# A nanobody interface with ribonuclease P protein

The target was the ribonuclease P protein component from an unclassified member of the Bacillota.

Target sequence: MKKYETIKEHKKFDYIIHKCPYKKSNSFIIYNKESDFNYPRFGIAVSKKLGNAVTRNRAKRVVRELIHNNKKLFKNNKDYIIIIKKGLLDLSYKELTDELIKTLR

Starting nanobody, numbered sequentially along the chain: QVQLVESGGGLVQAGGSLRLSCAASGSTVEGSEMGWYRQAPGKQRELVATIYPFGTIEYADSVKGRFTISRDNAKNTVYLQMNSLKPEDTAVYYCRHRELLSDDMGDYWGQGTQVTVSS

Computed backbone of the complex, before any changes:
């Protein structure tokens, strides 16, 4: 993911998670919000309950890679917040890809 | 099971200050939505202040500049510093804990603590 595609502002995370619609699966909760940008933007978060810092950082790297390789599944003019669920830890990269496609459909 | 215990309420003269505490158990205050609400007799419960999971803070207009919400993650406690108190701040104050980052979507309330502001 490129820097301009990344949502880092905590206020944006809090707003989207509190106010916007979502879809979920065993591995993801994916919030979306309309935006004025003609490309999708992404924020990634994980609860401290998912695991220690090493585990949480690895999960975030997996999701960044997943987004990078599947960018065309995401719409322009949308901001996405992806919350990582514990179920992600039980799946292969291919299984996560299939789950992502199903969740976004 | 999440439990919330409020304390620090009492009787205070107008212009005075109080600090409310909400001690949480069974879940962490860090990364959760933690809020203070109040209910005066015959009125609906209303939001006073909230800290959202990523640290954004929201206040009701009626308390902006006078009240400050904060949290101490080590003590698993949320505070409401109430300054320049007015008689209209008289109410039972409730702590609220919400889980927004998990499937359980937990929503928990404390028993409340009475705040009475006299003129």
């Amino acid at each position: 993911m490129k820097k301009y595609e990344t949502i880092k502002e905590h206020k944006k995370f809090d707003y989207i998670i509190h106010k916007c619609p979502y879809k979920k699966s065993n591995s993801f909760i994916i919030y979306n919000k309309e935006s004025d940008f003609n490309y999708p933007r992404f924020g990634i978060a994980v609860s401290k309950k998912l695991g220690n810092a090493v585990t949480r950082n690895r999960a975030k790297r997996v999701v960044r890679e997943l987004i990078h390789n599947n960018k065309k599944l995401f719409k322009n003019n949308k901001d996405y917040i992806i919350i990582i669920k514990k179920g992600l830890l039980d799946l292969s990269y291919k299984e996560l890809t299939d789950e992502l496609i199903k969740t976004l459909r | 099971q999440v439990q919330l215990v409020e304390s620090g309420g009492g009787l205070v003269q107008a212009g005075g200050s109080l600090r409310l505490s909400c001690a949480a158990s069974g879940s962490t205050v860090e990364g959760s939505e933690m809020g203070w609400y109040r209910q005066a007799p015959g009125k609906q419960r209303e939001l006073v202040a909230t800290i959202y999971p990523f640290g954004t803070i929201e206040y009701a207009d009626s308390v902006k500049g006078r009240f400050t919400i904060s949290r101490d993650n080590a003590k698993n406690t949320v505070y409401l510093q109430m300054n320049s108190l007015k008689p209209e701040d008289t109410a039972v104050y409730y702590c609220r804990h919400r889980e927004l980052l998990s499937d359980d979507m937990g929503d928990y309330w404390g028993q409340g603590t009475q705040v009475t502001v006299s003129s």

All structures and outcomes below were computed, and none was confirmed by experiment.

## 1. Y52P/R98K

The binder's Tyr52, in CDR2, lay against Asp14 and His18 on a target helix, while Arg98 in CDR3 only grazed His18. The predicted effect was strongly negative, and the starting design remained the parent. No reliable complex emerged. Proline removes the aromatic surface and restricts the backbone, probably a greater disturbance than exchanging one basic residue for another.

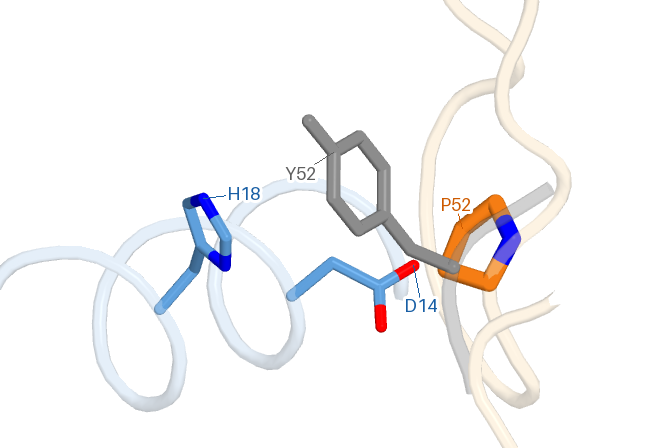
Y52P overlaid on the parent's pose near target Asp14 and His18, with the old side chain gray, the new one orange and target residues blue. Dashes in these pictures mark polar contacts in a single prediction; the text follows the consensus of the predictions, so the two can differ.

## 2. F54Y/G55E

The binder's Phe54 nestled among target His10, Phe13, Asp14, Ile17 and Ala45, and its backbone hydrogen-bonded to His10 and Asp14. The backbone of neighboring Gly55 also bonded to Asp14. The pair was expected to reduce affinity sharply and was discarded. The model could not place the binder with confidence. A hydroxyl may fit poorly in this largely nonpolar site, and a glutamate could repel Asp14.

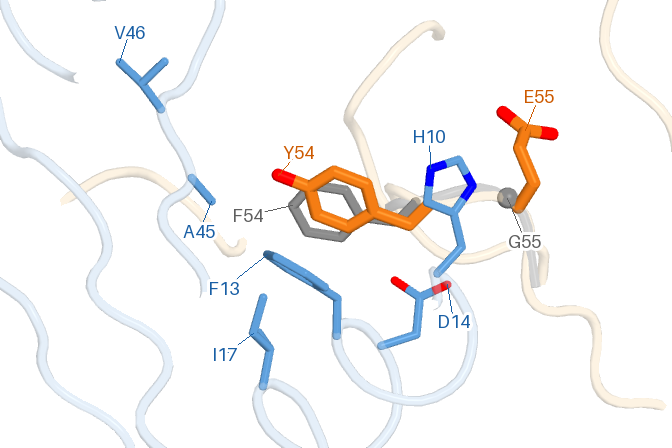
F54Y/G55E beside target His10, Phe13, Asp14, Ile17 and Ala45.

## 3. F54W/T56H/M105D

Along with Phe54, this variant replaced the binder's Thr56, which hydrogen-bonded to target Asp14 through both backbone and side chain, and Met105, which brushed target Tyr22. It was predicted to be highly deleterious and was dropped. With the binding mode uncertain, one can only infer that the larger rings crowded the helix or that losing the threonine hydroxyl was costly.

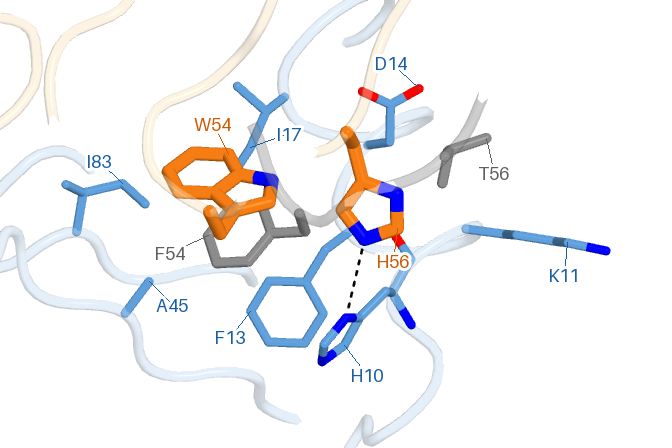
F54W/T56H near target His10, Phe13, Asp14 and Ile17.

## 4. E30D/E99L

The binder's Glu30, in CDR1, rested against target Lys48 and formed a salt bridge with it. Glu99, in CDR3, paired with Lys49 in the same target loop. The predicted effect was negative, so the parent stood. Asp30 kept its salt bridge but lost the close packing, and Leu99 made no lasting contact. A looser hold on this basic loop is a plausible cause.

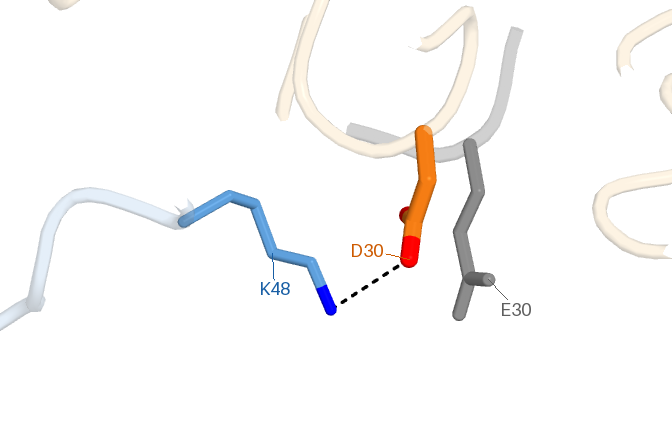
E30D beside target Lys48.

## 5. G31Q/E33Y

In the binder's CDR1, Gly31 had no stable contact and Glu33 just reached target His18. These mutations were expected to enhance affinity, and the variant became the parent. Gln31 hydrogen-bonded to the target backbone at Val46 and Lys48 and lay along Ser47 and Lys48, whereas Tyr33 only skimmed Ile17 and His18. The contacts point to the glutamine, whose amide suits exposed peptide groups, although it was not tested alone.

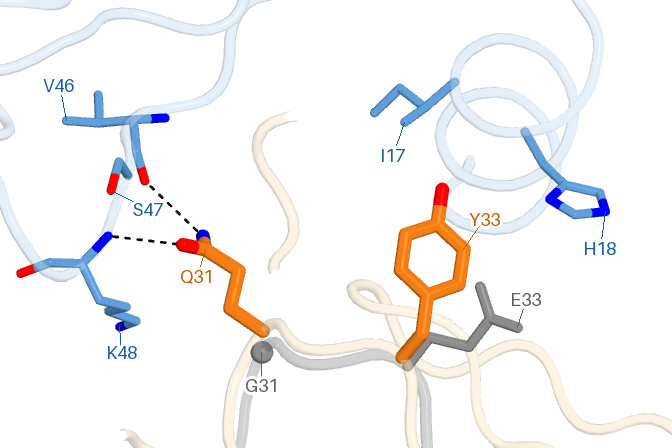
G31Q/E33Y with target Ile17, His18, Val46, Ser47 and Lys48.

## 6. T56A/L100D/D104R

The binder's Thr56 gripped target Asp14, Leu100 leaned on Ile17, and Asp104 lightly touched Lys49. Replacing them had a strongly negative predicted effect, and the variant was set aside. No dependable pose was found. Each mutation offers an explanation: alanine lacks the hydroxyl, aspartate puts charge beside a hydrophobic residue, and arginine may repel the lysine.

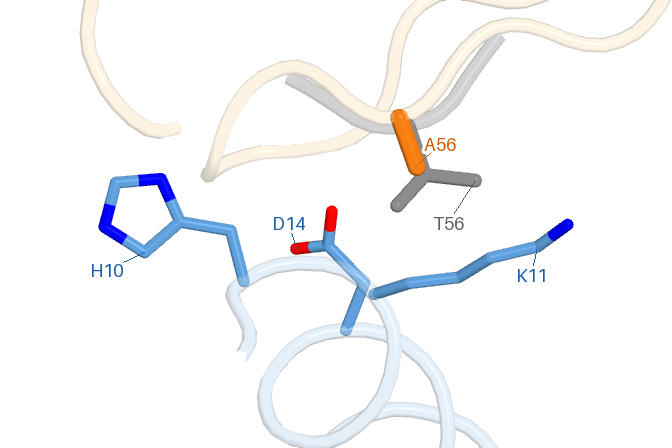
T56A near target His10, Lys11 and Asp14.

## 7. F54I/T56E

Both mutations fell in the binder's CDR2, where Phe54 and Thr56 together engaged target Asp14. A large loss of affinity was predicted, and the parent was retained. The complex was poorly defined. Isoleucine is hydrophobic but may not fill the space of a flat ring, and glutamate substitutes a like charge for a hydrogen-bond donor next to Asp14.

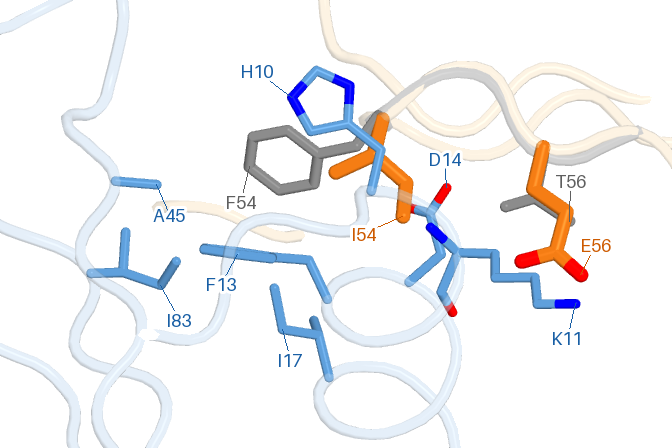
F54I/T56E overlaid on the parent's pose near target His10, Phe13, Asp14 and Ile17.

## 8. I57T/E99D/L101P

The binder's Ile57 made no persistent contact, Glu99 paired with target Lys49, and Leu101 lay against target Ile83 and Lys85. The combination was predicted to be beneficial and was carried forward.

The new residues themselves explain little: Thr57 and Asp99 held no stable contact, and Pro101 only grazed target Tyr22. Elsewhere, the binder's Tyr33 gained a hydrogen bond to His18, while its Ser102 gained a backbone bond to Lys24 and settled against Ile29. Lost were the binder-to-target contacts of Gln31 with the Lys48 backbone, Leu100 with Ile17, and Asp103 with Lys85. Proline may have reshaped CDR3 to net advantage.

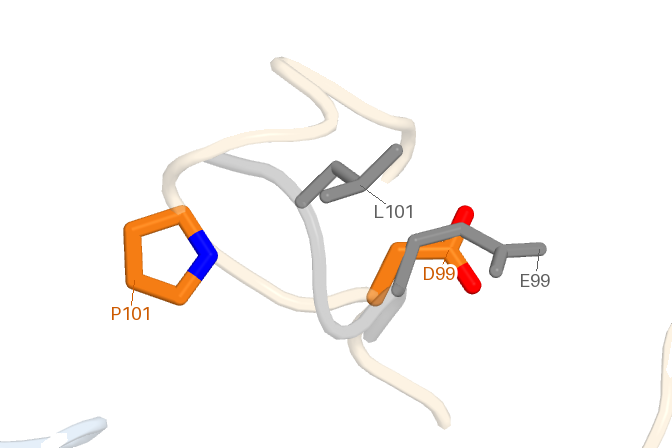
L101P/E99D with the parent overlaid on the new pose and no target residue near enough to draw.

## 9. E30W/Y33L/P101K

The binder's Glu30 paired with target Lys48, Tyr33 lay against His18 and hydrogen-bonded to it, and Pro101 brushed Tyr22. This variant was expected to reduce affinity greatly and was not kept. Its placement was uncertain. Tryptophan cannot form the salt bridge, nor leucine the hydrogen bond, so CDR1 may have lost its hold on both loop and helix.

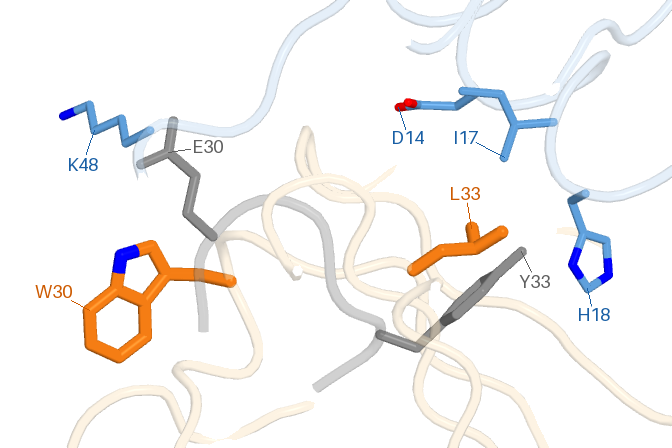
Y33L/E30W with target Asp14, Ile17, His18 and Lys48.

## 10. Y52L/F54L/T56R

The binder's Tyr52, Phe54 and Thr56 all contacted target Asp14 and together covered the helix from His10 to His18. The predicted effect was severely negative, leaving the parent in place. No trustworthy complex resulted. Arginine could in principle pair with Asp14, but its length, or the loss of the aromatic rings, may have spoiled the fit.

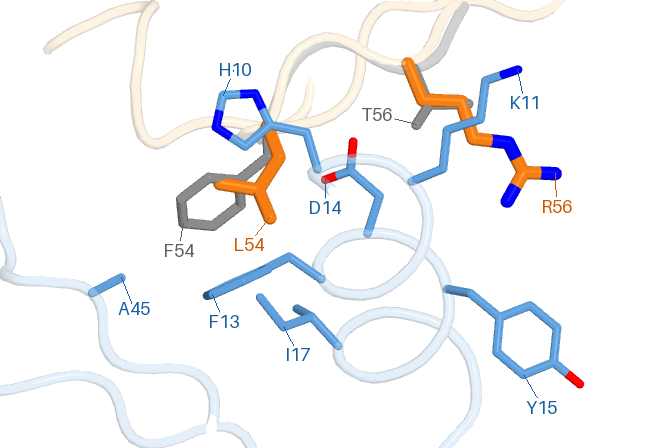
F54L/T56R overlaid on the parent's pose near target His10, Phe13, Asp14 and Ile17.

## 11. T56G/D103Y

The binder's Thr56 was bonded to target Asp14, while Asp103 now made only glancing contact with Lys24 and Ile29. The pair was predicted to be strongly deleterious and was abandoned. The binder had no well-defined position. Glycine removes the hydroxyl and loosens the backbone, though the loss of an acid near target Lys24 may also have mattered.

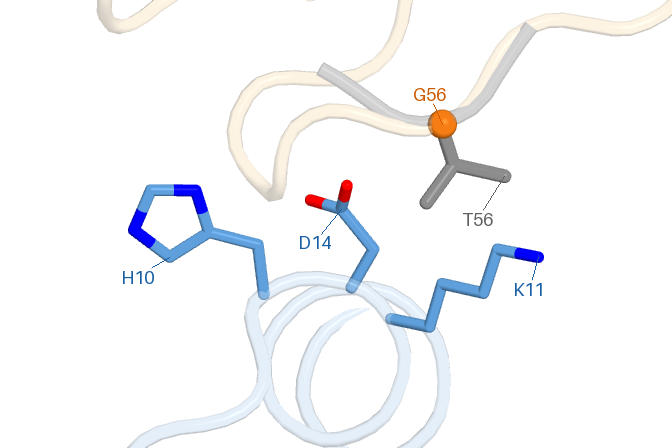
T56G overlaid on the parent's pose near target His10, Lys11 and Asp14.

## 12. Y33F/F54A/S102G

The binder's Tyr33 bonded to target His18, and Phe54 occupied its site between helix and strand. Ser102 touched target Tyr22 and Ile29 and hydrogen-bonded to Lys24 and Tyr31. Predicted affinity fell steeply, and the parent was kept. The model gave no reliable arrangement. Every mutation removed atoms, and either the missing hydroxyls or the cavity left by Ala54 could be responsible.

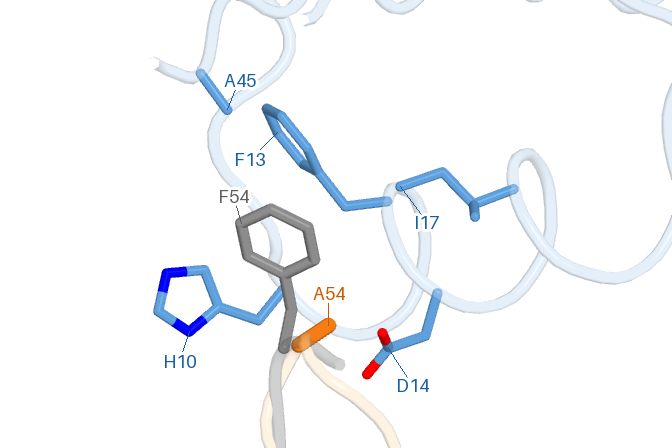
F54A overlaid on the parent's pose near target His10, Phe13, Asp14, Ile17 and Ala45.

## 13. E30D/P101F

The binder's Glu30 held target Lys48, and Pro101 sat at the edge of Tyr22. The predicted effect was strongly negative, and the variant went no further.

Asp30 nevertheless preserved both packing and salt bridge, and Phe101 reached target Ile17 and Ile83. The binder also gained bonds from Gln31 to the Lys48 backbone, Asp99 to Lys49, and Asp103 to Lys24. However, Tyr33 lost its bond to target His18, and Ser102 lost its hold on Tyr22 and Lys24. These losses may have contributed, but the contacts do not readily explain so large a decline.

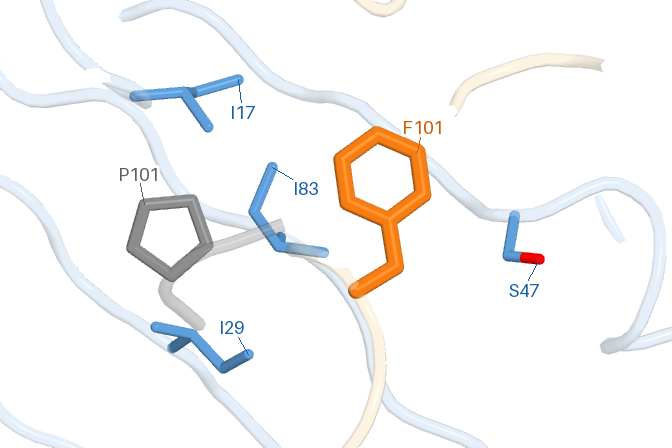
P101F near target Ile17, Ile29, Ser47 and Ile83, with the parent overlaid on the new pose.

## 14. E58D/L100P/P101F

The binder's Glu58 had no lasting contact. Leu100 lightly touched target Ile17, Tyr31 and Ile83, and Pro101 grazed Tyr22. This set was expected to enhance affinity and became the new parent.

Phe101 now lay among target Ile17, Ile29, Tyr31 and Ile83, a hydrophobic patch well suited to an aromatic ring. Pro100 stayed peripheral and Asp58 made no stable contact. The binder's Gln31 regained its backbone bond to Lys48 and Asp99 paired with Lys49, while Ser102 gave up contacts with target Tyr22, Ile29 and Tyr31. Since P101F also appeared in variant 13, its value seems to depend on context. Pro100 may have positioned the ring, or keeping Glu30 may have mattered.

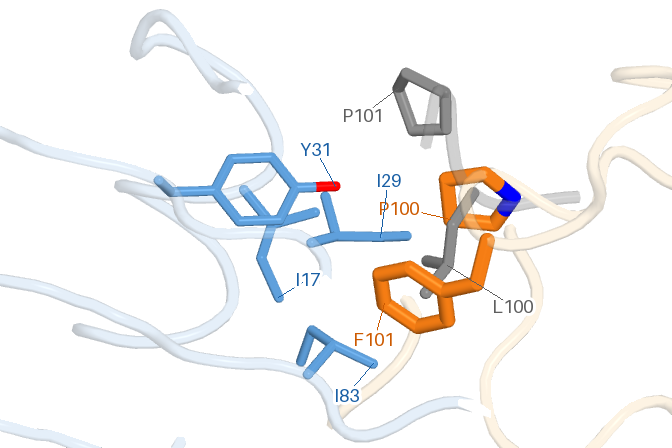
P101F/L100P beside target Ile17, Ile29, Tyr31 and Ile83, with the parent overlaid on the new pose.

## 15. E30F/Q31G/P53T

The binder's Glu30 paired with target Lys48, Gln31 bonded to the backbone of Val46 and Lys48, and Pro53 just touched Asp14. The mutations were predicted to be highly deleterious and were not adopted. No convincing pose remained. CDR1 probably lost its polar grip on the lysine loop, and removing the proline may have relaxed CDR2.

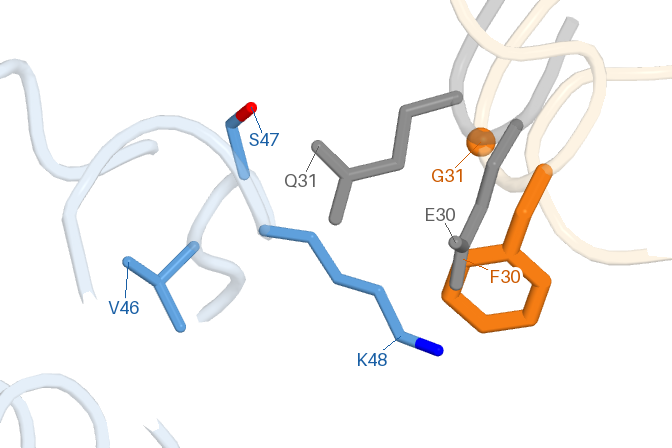
Q31G/E30F beside target Val46, Ser47 and Lys48.

## 16. Q31G/Y33D/P100K

The binder's Gln31 engaged the target backbone, Tyr33 held His18, and Pro100 brushed target Ile29 and Tyr31. A large reduction in affinity was expected, so the parent stayed. The complex could not be modelled reliably. The starting design had tolerated Gly31, which suggests that Asp33 or Lys100 contributed, perhaps by bringing charge close to the hydrophobic patch.

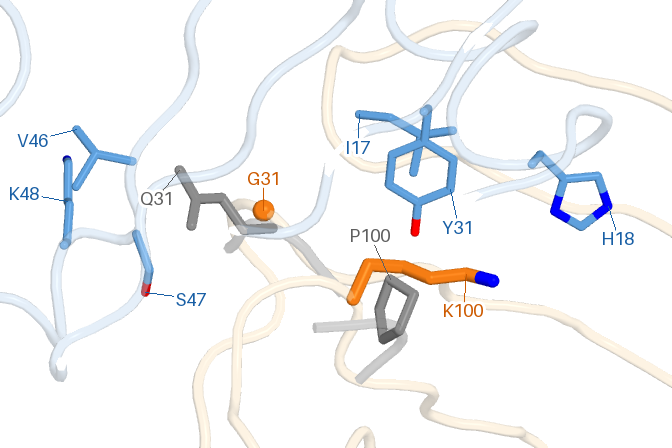
P100K/Q31G with target Ile17, His18, Tyr31, Val46, Ser47 and Lys48.

## 17. E30D/Y52R/P53R

The binder's Glu30 paired with target Lys48, Tyr52 covered Asp14 and His18, and Pro53 lay at the margin of Asp14. The predicted effect was strongly negative, and the variant was rejected. Its binding mode was unresolved. Adjacent arginines may have distorted CDR2, although the shortened acid at position 30 cannot be excluded as a cause.

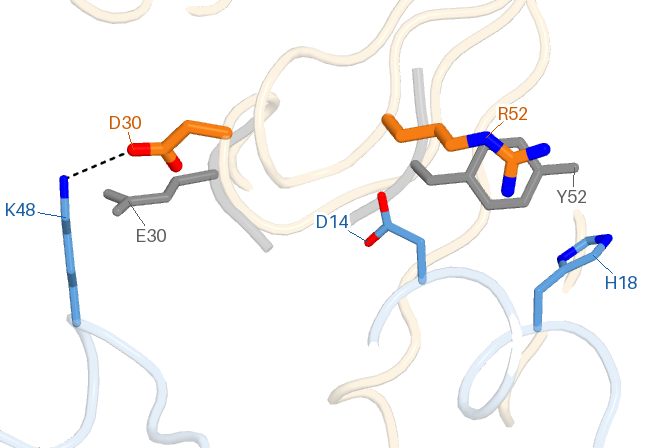
Y52R/E30D with target Asp14, His18 and Lys48.

## What the predictions favor

Variant 14 was the best design, with a confidently modelled interface and predicted binding far better than at the start. It carried G31Q/E33Y/I57T/E58D/E99D/L100P/L101F.

Final sequence: QVQLVESGGGLVQAGGSLRLSCAASGSTVEQSYMGWYRQAPGKQRELVATIYPFGTTDYADSVKGRFTISRDNAKNTVYLQMNSLKPEDTAVYYCRHRDPFSDDMGDYWGQGTQVTVSS

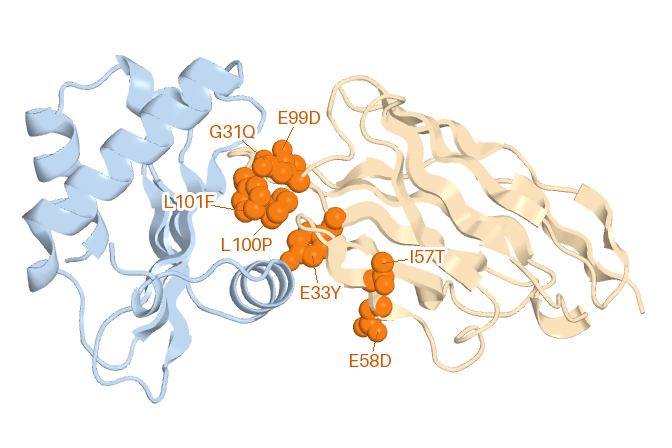
The final complex, with the target pale blue, the binder pale orange and side chains that differ from the start as orange spheres.

On the target helix, the predictions favor keeping CDR2 intact: Tyr52 against Asp14 and His18, Phe54 among His10, Phe13, Ile17, Ala45 and Ile83, and Gly55 and Thr56 hydrogen-bonding to Asp14. Every variant that altered one of these binder residues fared far worse, although none did so in isolation. The binder's Tyr33 adds a ring and a hydrogen bond at His18.

The target's lysines favor acidic partners, with binder Glu30 at Lys48, Asp99 at Lys49, and Asp103 at Lys24 and Lys85. An amide at binder position 31 suits the backbone of Val46 and Lys48. The patch formed by target Ile17, Ile29, Tyr31 and Ile83 accepts phenylalanine at position 101, which was favorable in the company of Pro100 and Glu30.

The predictions argue against resizing Phe54, removing the hydroxyl of Thr56, shortening or neutralizing Glu30, and placing charge beside the hydrophobic patch.